Student: The target is a bacterial HTH arsR-type domain-containing protein: MPHDDDAVWRALANPLRRAILDVLRTGPRTTGELVEALETSRHVVMQHLGVLREADLVLVEPRGRKRVNHLNPVPIQQIHQRWVAHYEENWAAALVGLKHAVEGAGQEDEDVG

The starting antibody Fv is: VH: EVQLQQSGAELVKAGASVKLSCPASGLDFTELWLHWVKQRPEQGLEWIGRIDLYDGDTKFDPKFQGKATITADTSSNTAYLQLSSLTSEDTAVYYCARFSAVKETYWGQGTTLTVSS VL: DIQMTQSSSSFSVSLGDRVTITCKATEDVANLLAWYQQKPGSAPRLLISGGTTLSTGVPSRFSGSGSGKDYTLSITSLQTEDVATYYCQQHLNLPATFGGGTKLEIK

This is the structural model for those sequences.
Amino acid sequence: MPHDDDAVWRALANPLRRAILDVLRTGPRTTGELVEALETSRHVVMQHLGVLREADLVLVEPRGRKRVNHLNPVPIQQIHQRWVAHYEENWAAALVGLKHAVEGAGQEDEDVG
Amino acid sequence: EVQLQQSGAELVKAGASVKLSCPASGLDFTELWLHWVKQRPEQGLEWIGRIDLYDGDTKFDPKFQGKATITADTSSNTAYLQLSSLTSEDTAVYYCARFSAVKETYWGQGTTLTVSS
Amino acid sequence: DIQMTQSSSSFSVSLGDRVTITCKATEDVANLLAWYQQKPGSAPRLLISGGTTLSTGVPSRFSGSGSGKDYTLSITSLQTEDVATYYCQQHLNLPATFGGGTKLEIK
Repeated sequence: MPHDDDAVWRALANPLRRAILDVLRTGPRTTGELVEALETSRHVVMQHLGVLREADLVLVEPRGRKRVNHLNPVPIQQIHQRWVAHYEENWAAALVGLKHAVEGAGQEDEDVG
Repeated sequence: EVQLQQSGAELVKAGASVKLSCPASGLDFTELWLHWVKQRPEQGLEWIGRIDLYDGDTKFDPKFQGKATITADTSSNTAYLQLSSLTSEDTAVYYCARFSAVKETYWGQGTTLTVSS
Repeated sequence: DIQMTQSSSSFSVSLGDRVTITCKATEDVANLLAWYQQKPGSAPRLLISGGTTLSTGVPSRFSGSGSGKDYTLSITSLQTEDVATYYCQQHLNLPATFGGGTKLEIK
């Protein structure tokens, strides 16, 4: 399924959902384990997990009667490649331009201090 | 609003047991964990354990296994910390607390336990 | 068990100083980290939850930062009422361990 950028951004725009993802970054957790770590209502955690699953940020592994939640980093990596990487390239070009301007204009004028 | 009104100071002889209480009011039904924390005089904070007030499930730091017991009375919304075989190392202030990553944290005022030889 | 280490047990500070207290975990604690202020004879007071979120009623001169294993509490423009002991605590895994504490003293 292609990732909907709007769904991913909307899913990330909530502090509890970000906290869930942060916990899952350290390893997979059952819903009960998430509820205990966050010490908030099970119903609220389940609601937010639904949103995260719909955005493909969380995958569920059945393990007997338990369901284990896993972080799926792919949608985050896609946002990084589309947005962040392009801005990093622009800053690199700007810094190279600044370096050339400083080196061409006044390298004889070395900073004394 | 959560209020944790701990029992008063205790002076107890070494070798005895003591049971400290933490009546809680204003608890949200969906957030039912109470924690116990120890602080020896002029020392840091030590996590002892916690109880899930919904089903009585407990977990402890291994250092307190066999020393501490945590129970609750759901009809009075009260958690208890029992300490057995008291020694001078058990002289401390004991706090009950409600922690949360996303909601407000509440601490009881602490109960001072003094163990006399 | 996750161990929490605060970089210094005490600081001698002056009024108006910027003070930085660091806390290092042995494992990634996923921003499930709190900072407390404790004055003698009182229970700890929550300052920061989730690594960065200022608790209600805490002055804005307090701030928290960091992620993963490394967290920082900052106090800008230190006031006399900020003389206290400061503790970090992780909530990711039980036991929910505390740092050893950092005591601020006016020099």

How does it sit?

Tutor: Binder residues carry HC or LC for heavy or light chain, target residues have no prefix, and numbering is sequential along each chain. HC W33 rests against V35, E36 and E39, HC H35 hydrogen-bonds to E39, and HC R50 forms a salt bridge with E36. The light chain covers D22, V23, R25, T26, A37 and L38. All structures and outcomes here are computed, not measured.

Student: What do LC L92D and LC N93G do in the first round?

Tutor: LC L92 lies against V23 and T26, while LC N93 grazes R29. Predicted affinity falls sharply. No reliable pose emerges, perhaps because a hydrophobic contact is lost, though glycine may also loosen the loop.

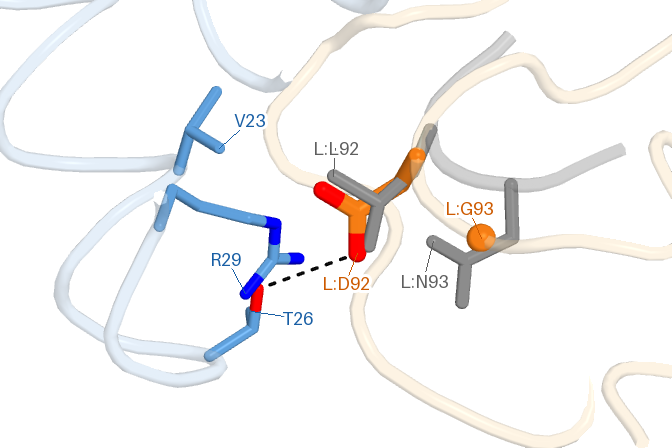
LC L92D and LC N93G with V23, T26 and R29, showing old side chains in gray, new in orange and target residues in blue. Here and below, any dashes link polar atoms that lie close in one sampled model; the text counts only contacts that most of the models share.

Student: What about LC D28L with LC L92G?

Tutor: LC D28 pairs with R25 and touches T26, beside LC L92 on V23 and T26. The result is far inferior by the score. Its placement is uncertain; removing both a salt bridge and nonpolar packing may unseat the light chain.

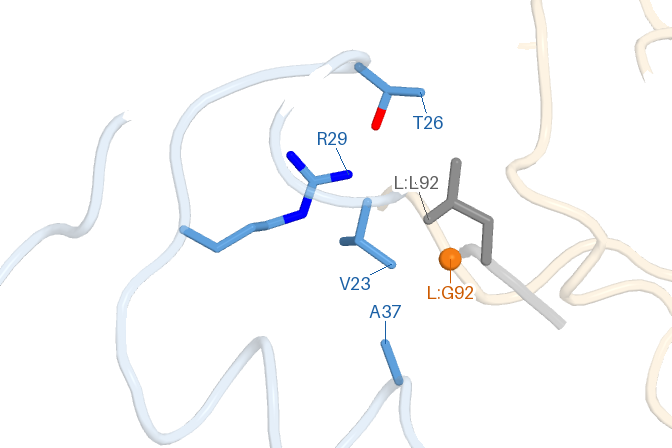
LC L92G with V23, T26, R29 and A37.

Student: And HC R98N, LC D28W and LC L92T?

Tutor: HC R98 brushes E39, and the other two hold V23, R25 and T26. These changes are predicted to diminish binding. HC N98 still brushes E39, LC W28 meets R25 without a charge pair, and LC T92 makes only glancing contacts, suggesting a looser grip.

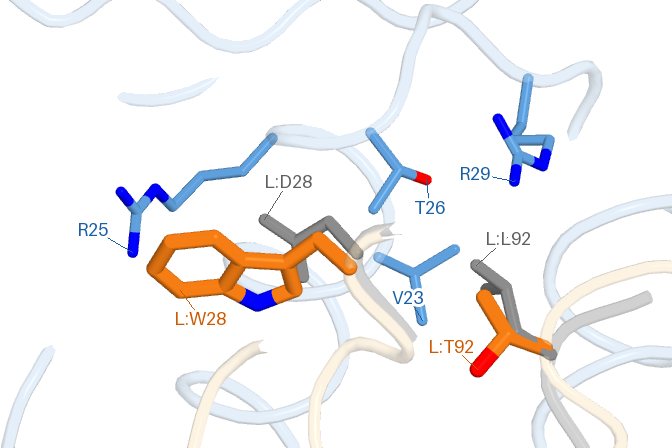
LC L92T and LC D28W with V23, R25, T26 and R29.

Student: How do HC R98P, HC S100D and LC D28G fare?

Tutor: HC R98 skims E39, HC S100 skims L38 and E39, and LC D28 bridges to R25. The set is predicted to destabilize the complex. All three positions disengage and the pose moves, bringing HC K59 to E33, but also HC D57, which probably repels it.

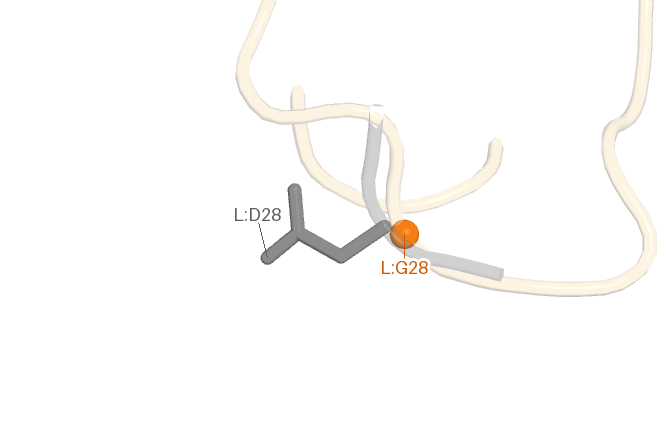
LC D28G, with the old binder laid onto the new pose.

Student: What follows from HC R98Y, LC L32P and LC L94I?

Tutor: LC L32 covers V23, A37 and L38; HC R98 and LC L94 just reach E39 and E36, respectively. Predicted affinity falls. LC P32 loses L38 and HC Y98 leaves E39, which may outweigh a new salt bridge from HC D52 to R42.

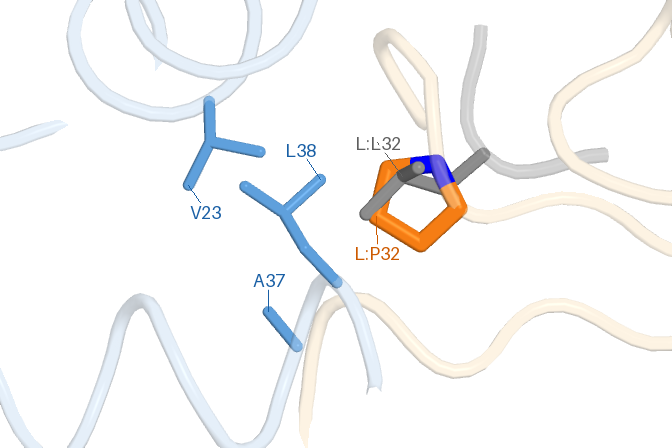
LC L32P with V23, A37 and L38.

Student: And HC R50K, HC F99W and LC D28P?

Tutor: HC R50 pairs with E36, HC F99 grazes E39, and LC D28 pairs with R25. Predicted affinity holds about level, so the start remains the incumbent. The R25 bridge disappears, but HC K50 pairs with E39 and HC K59 takes over E36, possibly compensating.

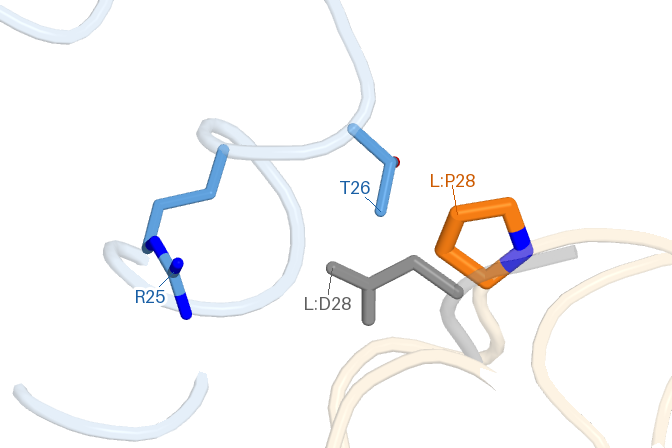
LC D28P with R25 and T26.

Student: What about HC S100I, LC L32P and LC L94F?

Tutor: HC S100 lightly touches L38 and E39, LC L32 covers V23, A37 and L38, and LC L94 brushes E36. The trio is predicted to diminish binding greatly. Without a dependable pose, contacts cannot explain why.

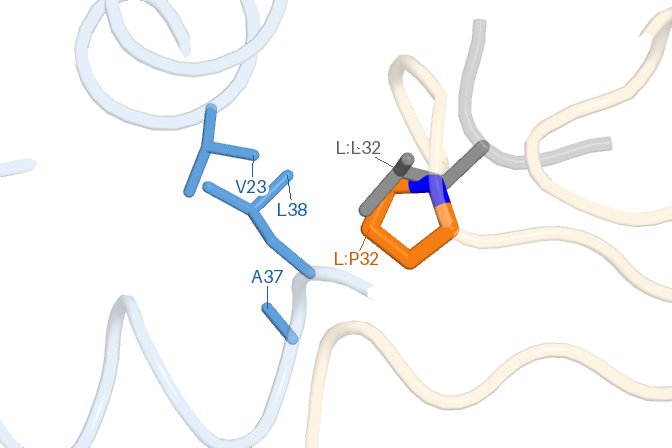
LC L32P with V23, A37 and L38.

Student: What does HC E104P do alone?

Tutor: HC E104 has no lasting target contact. The score is essentially unchanged, and the incumbent stays. Proline makes no lasting contact either, which may explain the tolerance.

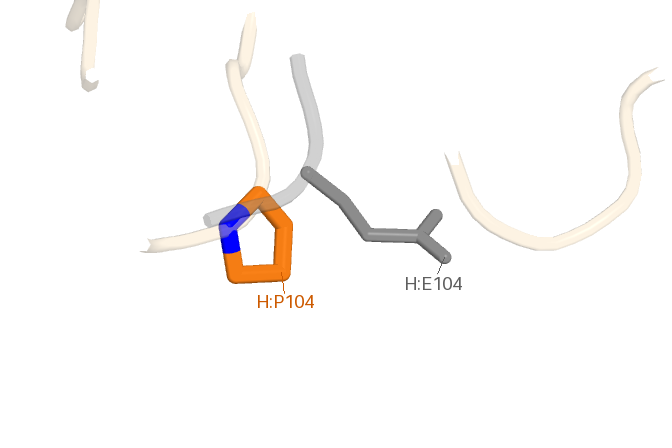
Close-up of HC E104P.

Student: And HC E31H?

Tutor: HC E31 just reaches S41. This round roughly ties with the incumbent and is not kept. Histidine loses that touch while HC K59 pairs with E36, so the position seems peripheral.

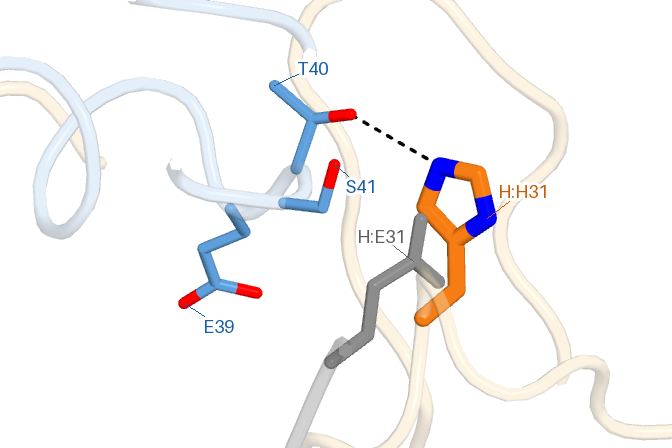
HC E31H with E39, T40 and S41.

Student: How about HC W33F?

Tutor: The tryptophan lies across V35, E36 and E39. Predicted affinity rises, making this the incumbent. Phenylalanine keeps those contacts, and LC L94 now settles against E36. The smaller ring plausibly allows a closer fit.

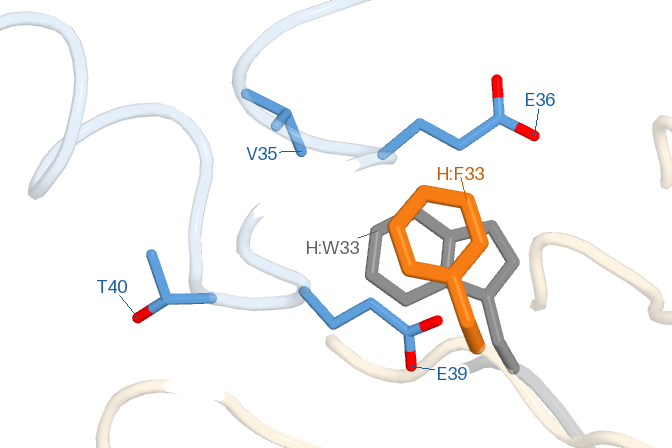
HC W33F with V35, E36, E39 and T40.

Student: What of HC F99N, LC H91F and LC L94Y?

Tutor: In the incumbent, HC F99 grazes E39, LC H91 hydrogen-bonds to the A37 backbone, and LC L94 rests on E36. The combination is predicted to destabilize the complex severely. LC Y94 hydrogen-bonds to E36, but LC F91 cannot keep the backbone bond. The binder shifts and loses packing on D22 and V23, probably adding to the cost.

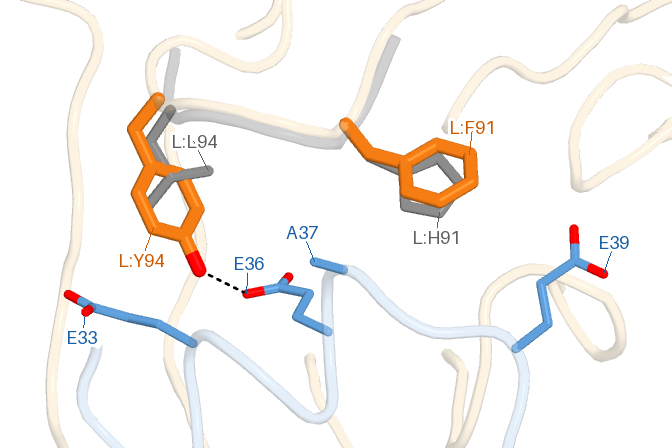
LC L94Y and LC H91F with E33, E36, A37 and E39, the old binder laid onto the new pose.

Student: And LC L92F by itself?

Tutor: The leucine contacts V23 and T26. Predicted binding hardly moves, so leucine stays. Phenylalanine covers the same residues, suggesting that either sizeable hydrophobic side chain serves.

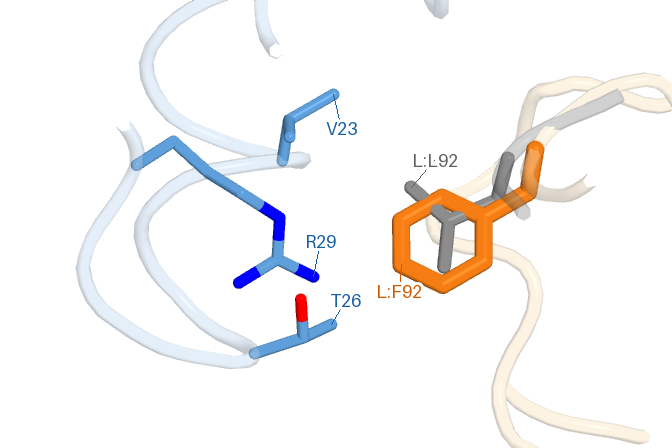
LC L92F with V23, T26 and R29.

Student: What happens with HC H35Y, LC A30W and LC H91R?

Tutor: HC H35 hydrogen-bonds to E39 and LC H91 to the A37 backbone, while LC A30 touches D22. The variant is inferior by the score. HC Y35 bonds to E36 instead, LC R91 pairs with E39, and LC W30 stays on D22. Added bulk may drive the accompanying shift, which separates LC D28 from R25 and LC L32 from V23.

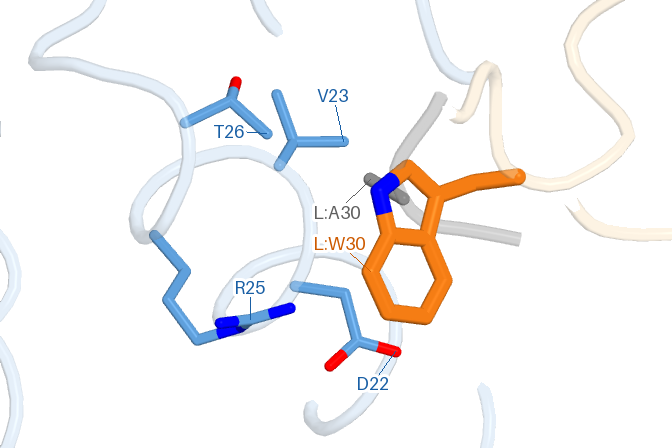
LC A30W with D22, V23, R25 and T26.

Student: How do HC L53V, HC D55N and HC K103E fare?

Tutor: None of the old residues steadily touches the target. Together the changes are predicted to boost binding, and all carry forward. HC E103 hydrogen-bonds to T40, while HC R98 and HC S100 bond to the backbones of E39 and L38, respectively. The loop may be better seated, though no single change can take the credit.

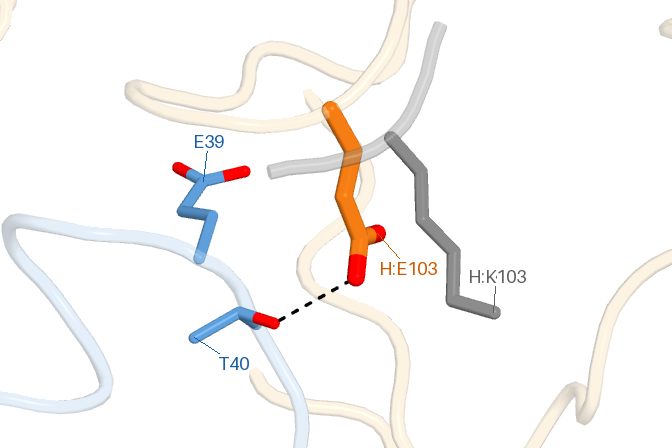
HC K103E with E39 and T40.

Student: And HC E104P with HC T105H?

Tutor: Neither old residue has a persistent target contact. The pair is superior by the score and joins the incumbent. Neither new residue engages the target either. LC N31 gains a hydrogen bond to D22, while HC S100 loses its L38 bond, HC V102 leaves T40 and LC L32 leaves V23. These contacts do not explain the gain.

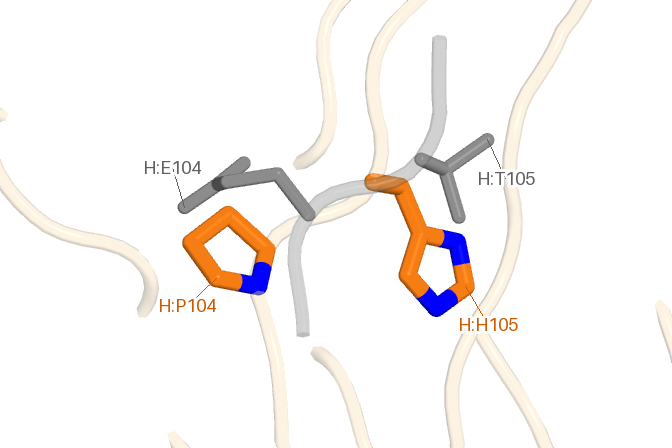
Close-up of HC E104P and HC T105H.

Student: Which design is best overall?

Tutor: The one carrying HC W33F, HC L53V, HC D55N, HC K103E, HC E104P and HC T105H, which is far superior to the start by the score and has a confidently modelled interface: VH: EVQLQQSGAELVKAGASVKLSCPASGLDFTELFLHWVKQRPEQGLEWIGRIDVYNGDTKFDPKFQGKATITADTSSNTAYLQLSSLTSEDTAVYYCARFSAVEPHYWGQGTTLTVSS VL: DIQMTQSSSSFSVSLGDRVTITCKATEDVANLLAWYQQKPGSAPRLLISGGTTLSTGVPSRFSGSGSGKDYTLSITSLQTEDVATYYCQQHLNLPATFGGGTKLEIK

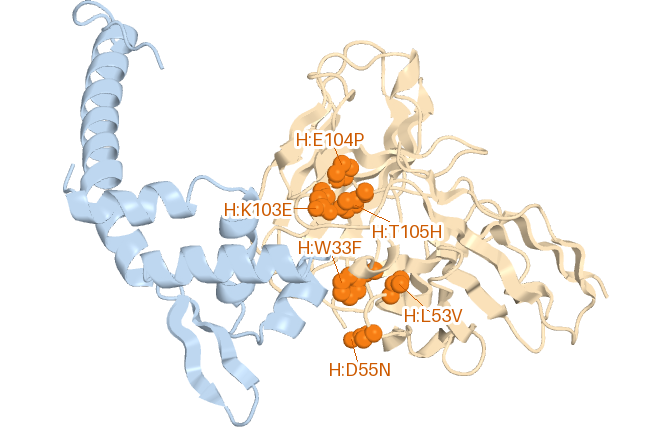
The whole final complex, with the target pale blue, the binder pale orange and side chains that differ from the start as orange spheres.

Student: So what does this target want?

Tutor: The predictions favor phenylalanine over tryptophan at HC 33, against V35, E36 and E39. Around it, they favor positive HC R50 and HC K59 for E36, a hydrogen bond from HC H35 to E39, and acidic HC D52 and aromatic HC Y54 for R42. HC R98, HC S100 and HC A101 bond to the backbone at L38 and E39, nonpolar HC V102 covers P15 and L16, and HC E103 hydrogen-bonds to T40.

On the light chain, they favor acidic LC D28 for R25, small LC A30 and polar LC N31 at D22, and leucine or phenylalanine at LC 92 over V23. They discourage small or polar residues at LC 92, proline at LC 32, and bulkier replacements for HC H35 or LC H91, although each warning rests on changes made in combination.